Client: One lysine stands out on this target. It sits on a strand in the middle of the site, where the nanobody meets it with both an acidic and an aromatic side chain. The target is an Asp23/Gls24 family envelope stress response protein from unclassified Candidatus Omnitrophota, and the sequence may be only one domain of it.

Target sequence: MIGEKETKTDMGKIKIHSKAIRSIAAIAAMEVEGVLMIYSGSLGKILEIIGKDMNFMAIKVDLKANNEIDMSVAIAVEYGRDIPKVAADVQENIRYNLEKMTGLIPVNIDVKVKTIEKKK

Starting nanobody: QVQLQESGGGLVQPGGSLRLSCAASGDVSGIDPVGWYRQSPGKQRELVATILNGGDATHVYSVKGRFTISRENAKNAWYLQMNSLKPEDTGVYYCHAETFSLDESWGQGTQVTVSS

Co-folded model of the target and the binder:
Amino acid sequence: MIGEKETKTDMGKIKIHSKAIRSIAAIAAMEVEGVLMIYSGSLGKILEIIGKDMNFMAIKVDLKANNEIDMSVAIAVEYGRDIPKVAADVQENIRYNLEKMTGLIPVNIDVKVKTIEKKK
Amino acid sequence: QVQLQESGGGLVQPGGSLRLSCAASGDVSGIDPVGWYRQSPGKQRELVATILNGGDATHVYSVKGRFTISRENAKNAWYLQMNSLKPEDTGVYYCHAETFSLDESWGQGTQVTVSS
């Protein structure tokens, strides 16, 4: 299993840790109109209570040796939205920002719409 | 589906050491984060340590410097090295994983007893 992506340059090595990849994806998912939140597991909930920002934990990644990246995220979508469109927009915004900021291209981005909620 | 199995618990004197192991099987691709929780008598299950597949580990304050979580991704296994054990560390230790399919998996638990 690979926990980072590494690129050699004329000046040395560039390592992009999975934490950075997940942070980009989490921010990108939250930027999409109609996304109310992203879901963390038990760890994220515990750390949120004590005031730590661990939103990146909501993004699951599989960093493959052949420079491929698989990703998954669970989201809450605002009631009344075109749900498949919101999910597709999350996929595209994650892909766009990850490629733009790191040059990495995710092969697969799974989006699970876990809940539908009214905005308060 | 991911199944988790703990091993390595037991009875130990204060100041002693134990190493817990968790083995994952099933659909283990992309499990992350993984970790250890514990439940002391009369208390709720609490986080002990967690580690990302990139090696980034977090230990709760009460075990920092004494416990070390590690991960062996090739074996889909992770470990908790517990040194300088105290009676307060007594409890059932559970391994835990978050899966790529966005579910969570828990082991059945292994007892750790620190008694003088």

Which residues are doing the work at the outset?

Consultant: Every structure and every binding effect discussed here is a computer prediction, not a measurement. Residues are numbered straight along each chain. The lysine is the target's K60. In the nanobody's CDR3, E98 forms a salt bridge with it, while F100 packs on it and on the neighboring strand residues D70, M71 and S72. L102 covers S72, V73, A74 and K112, and E104 hydrogen-bonds to S42 at the start of a target helix. In CDR1, D32 pairs with the target's R22 and P33 packs on L43 and M57. In CDR2, T50 packs on L43, L52 on F56 and M57, and D56 pairs with K19. This design is the first incumbent.

Client: Take L52→R + G54→V + G55→W + F100→L. What happens?

Consultant: This mutant is predicted to diminish binding, by a large margin, so the incumbent stays. L52 had packed on the target's F56 and M57, and F100 on the K60 strand region. G54 only grazed G3, and G55 had no steady contact. None of the new side chains is placed reliably, so their contacts can't be read. One likely problem is the charge that R52 brings to a nonpolar patch, but the replacements came together and can't be judged singly.

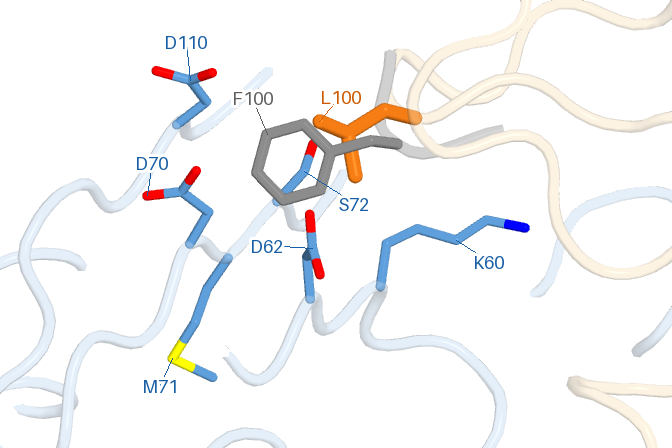
F100→L in CDR3, with the old side chain in gray, the new one in orange and target residues including K60, M71 and S72 in blue. Dashes in these pictures mark polar contacts in a single prediction; the text counts only contacts that most of the models share.

Client: And G30→W + D32→H + T50→V + L52→D?

Consultant: It is a much poorer predicted binder than the incumbent, which is kept. G30, in CDR1, lay lightly against the target's V61 and D62. D32 held R22 by a salt bridge, T50 packed on L43, and L52 packed on F56 and M57. The model is unsure where any of the four new side chains goes. Putting an acid at 52, against nonpolar residues, may be part of the trouble, though the blame can't be divided.

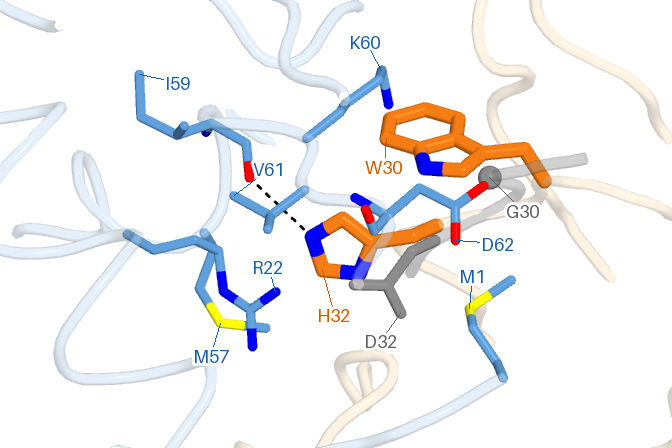
G30→W and D32→H in CDR1, drawn with the target's R22, V61 and D62.

Client: Next, G30→R + D32→L + L52→P + E104→A.

Consultant: The predicted effect is strongly negative, and the incumbent is unchanged. Three established contacts are at stake: D32 with the target's R22, L52 with F56 and M57, and E104 with S42. The replacements have no dependable positions in the model. L32 has no charge to offer R22, which probably hurts, but this mutant doesn't show how much each replacement matters.

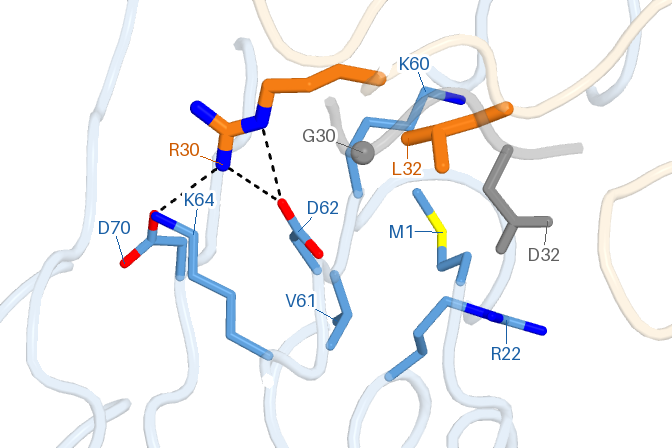
G30→R and D32→L in CDR1, drawn with the target's R22, K60 and D62.

Client: What about T50→W alone?

Consultant: This one is predicted to boost binding, clearly though not dramatically, and it becomes the incumbent. T50, in CDR2, packed only on L43 of the target helix. W50 packs on L43 and also reaches L47 and M57. The likely reason is simple: a large aromatic side chain covers more of this nonpolar surface than a small threonine can.

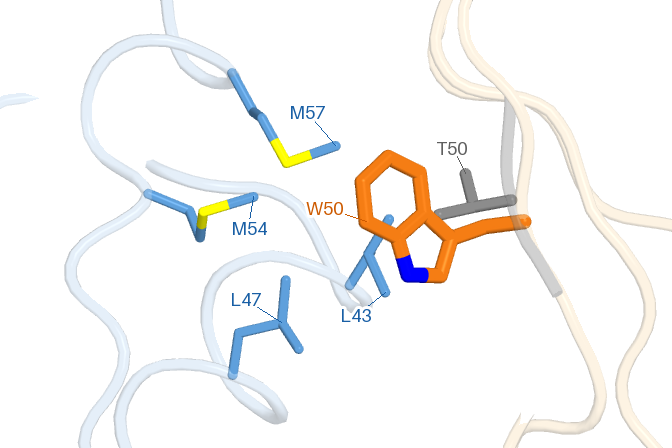
T50→W in CDR2, drawn with the target's L43, L47, M54 and M57.

Client: With W50 now in place, how does E104→A do?

Consultant: It is computed to be highly unfavorable, so the W50 design remains the incumbent. There, E104 packs on the target's G41 and S42 and hydrogen-bonds to S42, both its side chain and its backbone. A104 merely brushes S42. As alanine has no polar group in its side chain, the loss of those hydrogen bonds is the probable cause.

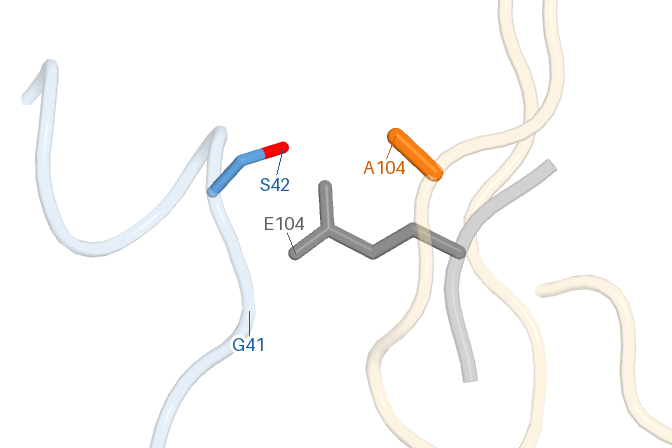
E104→A in CDR3, drawn with the target's G41 and S42.

Client: Then D32→R + T99→Q + F100→K + E104→G.

Consultant: The mutant is predicted to destabilize the complex severely, and the incumbent stands. It removes D32's salt bridge with the target's R22, F100's packing along K60, D62, D70, M71 and S72, and E104's bonds to S42. T99 had only a slight contact with K60. No new side chain is confidently placed. R32 and K100 would bring positive charge near R22 and K60, so repulsion is a reasonable suspicion, but the effects can't be separated.

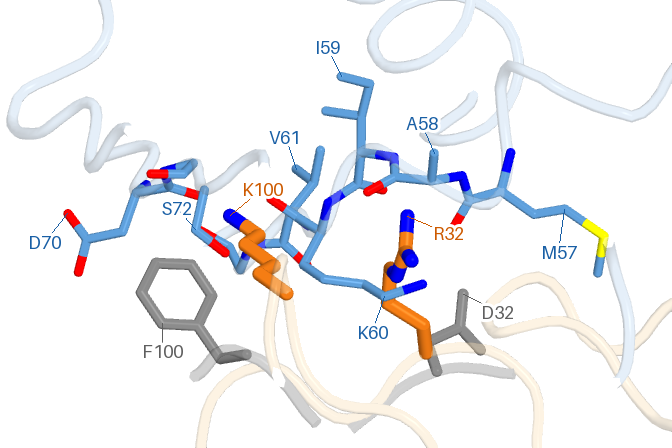
D32→R and F100→K laid onto the earlier design's pose, drawn with the target's K60, D62 and M71.

Client: If E104→A removes too much, what does E104→Q do?

Consultant: Its predicted effect is also negative, and again large. The incumbent keeps E104 and its hydrogen bonds to S42. Glutamine is close to glutamate in size and still polar, but it carries no charge, and the model finds no reliable place for it. That suggests the negative charge itself matters here.

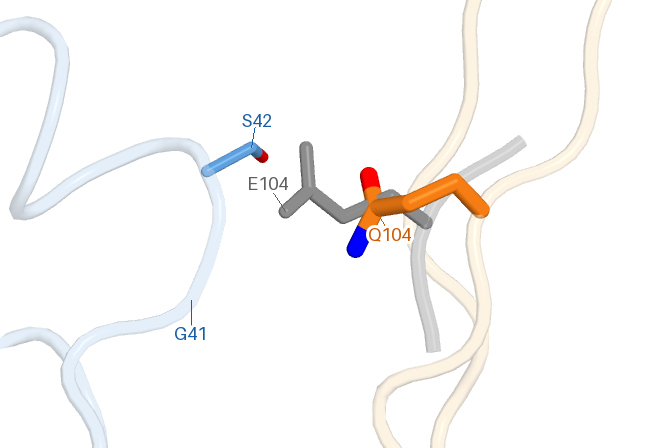
E104→Q in CDR3, drawn with the target's G41 and S42.

Client: Now D32→E + N53→R + T99→M + E104→D, which keeps both acids acidic.

Consultant: It is a far poorer predicted binder, and the incumbent holds. Yet much of the interface survives: E32 still pairs with the target's R22, D104 still hydrogen-bonds to S42, and M99 touches K60 as lightly as T99 did. S101 even gains a backbone hydrogen bond to K112. On the debit side, R53 loses N53's packing on M1, and D104 no longer packs on G41. These losses look too small to explain so large a drop, so the cause remains open.

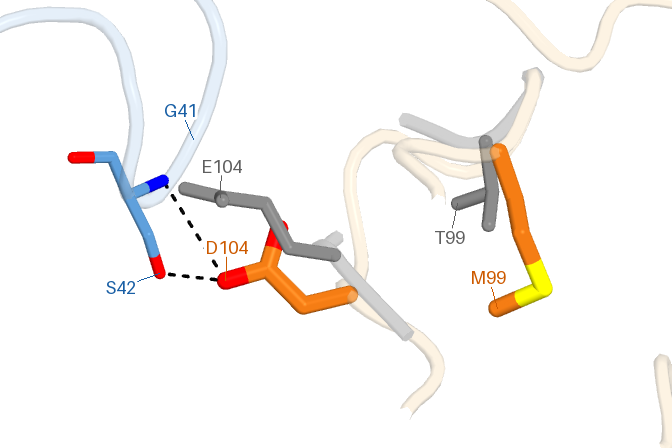
T99→M and E104→D in CDR3, drawn with the target's G41 and S42.

Client: And D56→M, by itself?

Consultant: This replacement is computed to be very unfavorable, so D56 stays in the incumbent. D56 sits in CDR2. It formed a salt bridge with the target's K19 in the starting design, but only skims it in the incumbent. M56 has no trustworthy position. Losing a negative charge near a lysine may contribute, but such a faint contact doesn't fully explain the size of the effect.

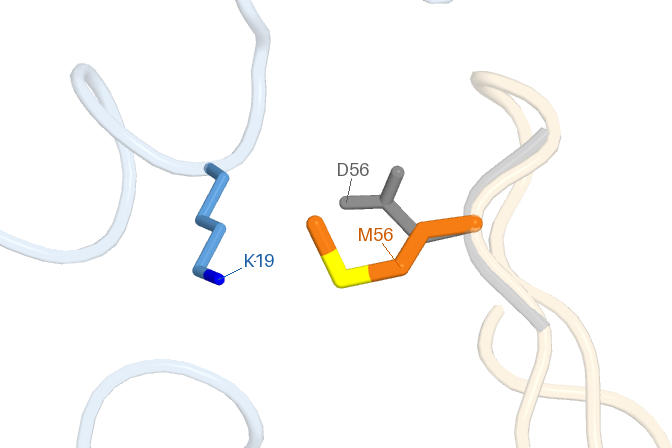
D56→M in CDR2, laid onto the earlier design's pose and drawn with the target's K19.

Client: How about W50→D + D56→G + L102→M + E104→D?

Consultant: Binding is predicted to be greatly diminished, and the incumbent is retained. W50 had packed on the target's L43, L47 and M57, L102 on S72, V73, A74 and K112, and E104 on G41 and S42. D56 added only a glancing contact with K19. The new side chains can't be located with confidence. An acid at 50 is a poor match for a nonpolar surface, which may be one factor among several.

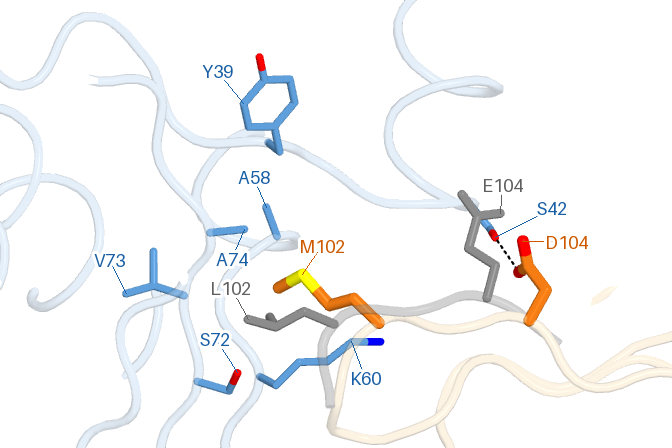
L102→M and E104→D in CDR3, drawn with the target's S42, S72, V73 and A74.

Client: Let's consider V28→W + L52→A + N53→T + F100→W.

Consultant: The complex is predicted to be strongly destabilized, leaving the incumbent as it was. V28 had no steady contact to lose. L52 packed on the target's M57, N53 on M1, and F100 on K60 and its strand neighbors. The model commits to no position for the replacements. A52 is smaller than leucine and probably covers less of M57, but the mutant doesn't isolate that change or the swap of one aromatic for another at 100.

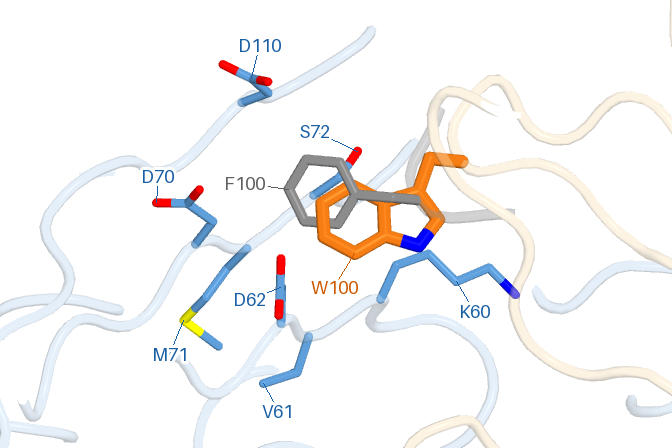
F100→W in CDR3, drawn with the target's K60, D62, M71 and S72.

Client: What does L52→N do on its own?

Consultant: It is a much poorer predicted binder than the incumbent, which keeps L52. The leucine packs on the target's M57, while N52 only grazes R22. D32 picks up a backbone hydrogen bond to K60, but that doesn't rescue the mutant. A polar amide is likely a poor substitute for a nonpolar side chain beside methionine.

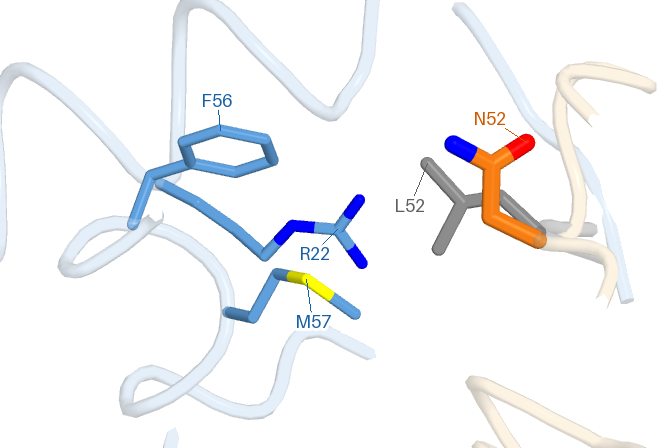
L52→N in CDR2, drawn with the target's R22, F56 and M57.

Client: There are lysines near L102. Does L102→D make use of them?

Consultant: It does, yet the predicted effect is plainly negative, so the incumbent remains. D102 forms salt bridges with the target's K60, K112 and K114, but gives up L102's packing on S72, V73 and A74. Elsewhere, L52 gains packing on R22 and F56, and D32 gains a hydrogen bond to the backbone of V61. Against that, S29 loses D62, Y37 loses I46, and E98 loses the backbone of L43. The new charge pairs apparently don't make up for the lost nonpolar packing.

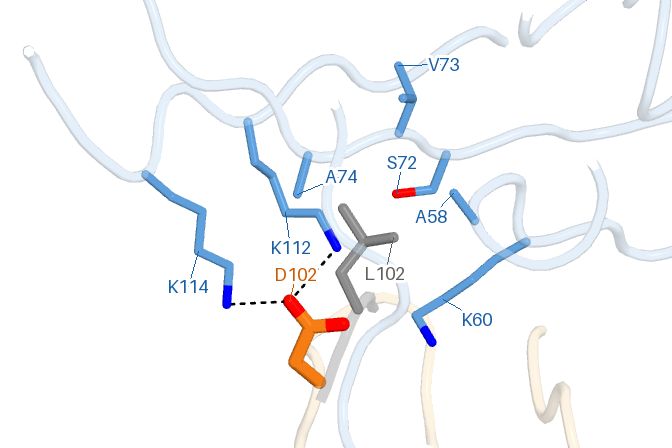
L102→D in CDR3, drawn with the target's K60, V73, K112 and K114.

Client: And G30→N in CDR1?

Consultant: This is computed to be strongly unfavorable, and the incumbent is unchanged. G30 lies lightly against the target's M1, V61 and D62, and N30 touches only D62. Larger changes appear elsewhere: S29 loses its hydrogen bond to D62, and L102 loses its packing on S72 and V73, while D32 gains a backbone hydrogen bond to K60. The contacts at position 30 alone don't explain the result.

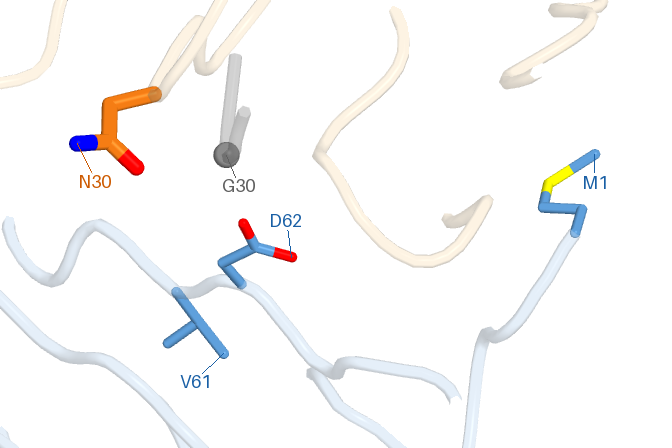
G30→N in CDR1, drawn with the target's M1, V61 and D62.

Client: Try S29→Y + G30→D + I31→V + L52→V.

Consultant: Binding is predicted to be much weaker, so the incumbent carries on. S29 had hydrogen-bonded to the target's D62, and L52 had packed on M57. G30 made only light contacts and I31 no steady one. Where the new side chains sit is uncertain. D30 would put a negative charge near D62, a plausible source of repulsion, but the mutant can't single it out.

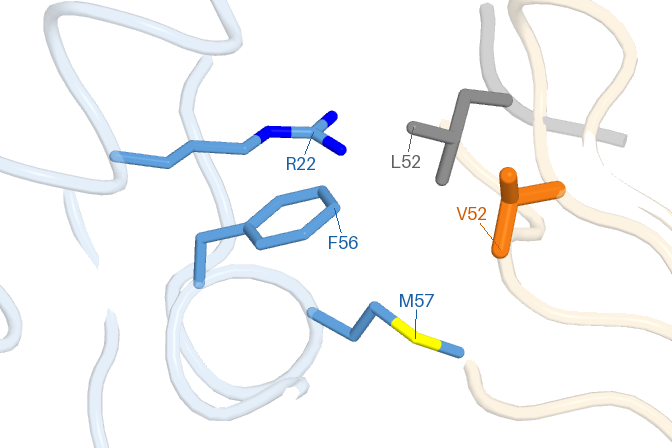
L52→V in CDR2, drawn with the target's R22, F56 and M57.

Client: What about P33→A alone?

Consultant: The predicted effect is negative and large, and the incumbent keeps P33. The proline packs on the target's L43 and M57, and A33 hardly reaches either. W50 also loses M57, and S29 loses D62. There are gains too: D32 packs on K60 and pairs with it, and the binder's L47 packs on the target's L47. Alanine's smaller nonpolar surface is a likely part of the loss.

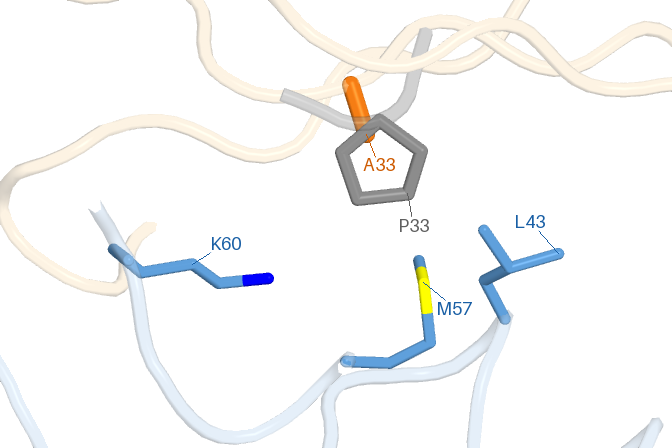
P33→A in CDR1, drawn with the target's L43, M57 and K60.

Client: Now G30→P + P33→A + L52→I + F100→M.

Consultant: This mutant is predicted to stabilize the complex, a plain improvement, and it becomes the incumbent with all four replacements. I52 packs on the target's M57, as L52 did, and also on R22. M100 keeps the packing on K60, D62, D70 and M71, adds V61, and retains the backbone hydrogen bond to S72. D32 now packs on K60 and hydrogen-bonds to the backbone of V61, and the binder's L47 packs on the target's L47. The costs are S29's bond to D62, W50's packing on M57, and much of the contact at 33. Because A33 is unfavorable alone, the benefit presumably depends on its partners, but which of them supply it is unknown.

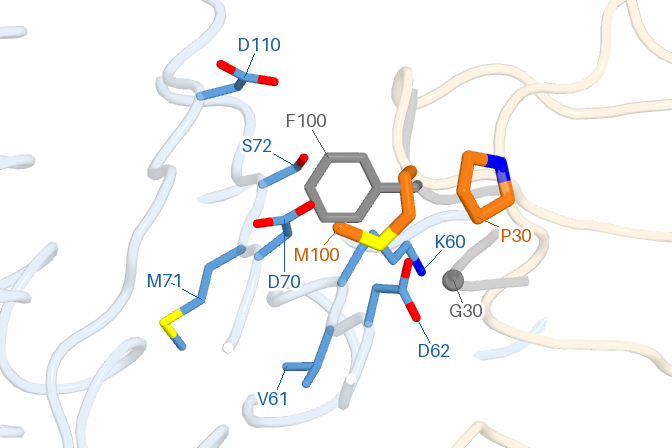
G30→P in CDR1 and F100→M in CDR3, drawn with the target's K60, V61, D62 and M71.

Client: From that incumbent, P30→Y + D32→R + G54→A + L102→F?

Consultant: It is a far poorer predicted binder, and the incumbent is kept. D32 had been paired with the target's R22 while also engaging K60 and V61, and L102 packed on S72, V73, A74 and K112. P30 and G54 made only slight contacts. The model gives no firm position for the new side chains. R32 would set a positive charge near R22 and K60, which is a likely handicap, though not one this mutant isolates.

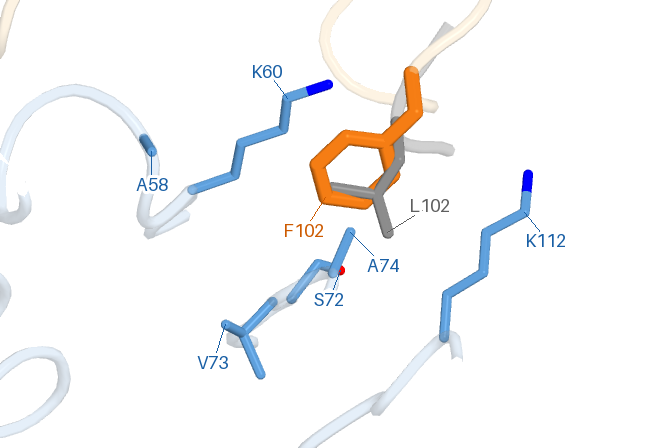
L102→F in CDR3, drawn with the target's K60, V73, A74 and K112.

Client: Does W50 still matter in this background? Take W50→T.

Consultant: Binding is predicted to be diminished, plainly rather than drastically, so W50 stays. The tryptophan packs on the target's L43 and L47, and T50 keeps only L43. D32 gains a salt bridge with K60, Y37 packs on L43, and N53 packs on M1, but these don't compensate. The smaller side chain probably covers too little of the helix, in line with the gain when T50 became W.

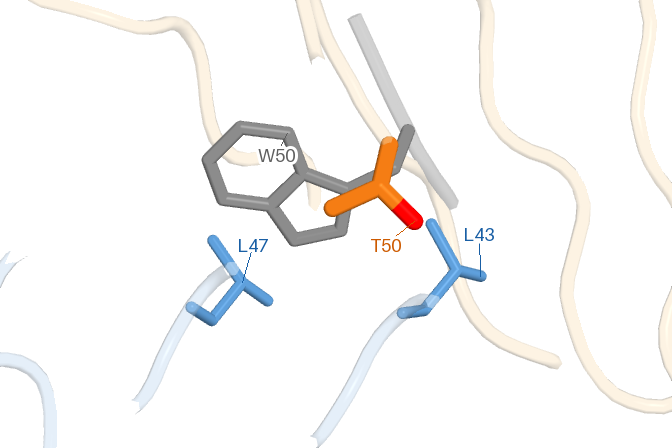
W50→T in CDR2, drawn with the target's L43 and L47.

Client: Which design is the overall best, and what should a reader take from it?

Consultant: The best is the current incumbent, which carries G30→P + P33→A + T50→W + L52→I + F100→M. It is predicted to bind far better than the starting design, though its modelled interface is only moderately confident.

Best design: QVQLQESGGGLVQPGGSLRLSCAASGDVSPIDAVGWYRQSPGKQRELVAWIINGGDATHVYSVKGRFTISRENAKNAWYLQMNSLKPEDTGVYYCHAETMSLDESWGQGTQVTVSS

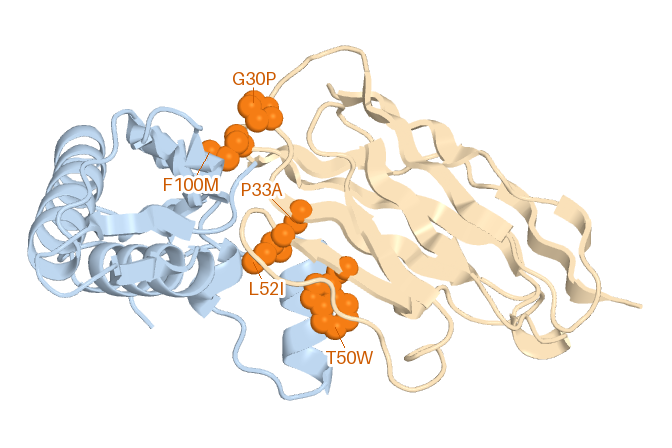
The whole complex, with the target in pale blue, the nanobody in pale orange and the side chains that differ from the start as orange spheres.

Client: So what does this target want from a binder?

Consultant: The predictions favor nonpolar cover flanked by well-placed acids. At 50, a large aromatic suits the target's L43 and L47; this is the best-supported lesson, since the change was tested alone in both directions. At 52, they favor a branched nonpolar side chain, leucine or isoleucine, beside M57. Asparagine fails there alone, and charged or smaller residues appear only in losing combinations.

At 104, keep glutamate for S42. Alanine and glutamine each fail alone, and even aspartate appears only in losing mutants, though always with other changes. At 32, aspartate fits between R22 and K60, and arginine looks risky, but no replacement there was tested alone. E98 also pairs with K60 and was never varied.

At 102, leucine suits the strand from S72 to A74, and aspartate is worse despite its lysine partners. At 100, phenylalanine and methionine both serve, while lysine, leucine and tryptophan occur only in losing combinations. Keep D56 as well, even though its contact with K19 is faint.

Positions 30 and 33 call for caution. N30 and A33 are each unfavorable alone, yet P30 and A33 belong to the best design, so their value seems to depend on what surrounds them. Above all, avoid putting charge on the nonpolar patch, and avoid trading away the acids that meet S42, R22 and K60.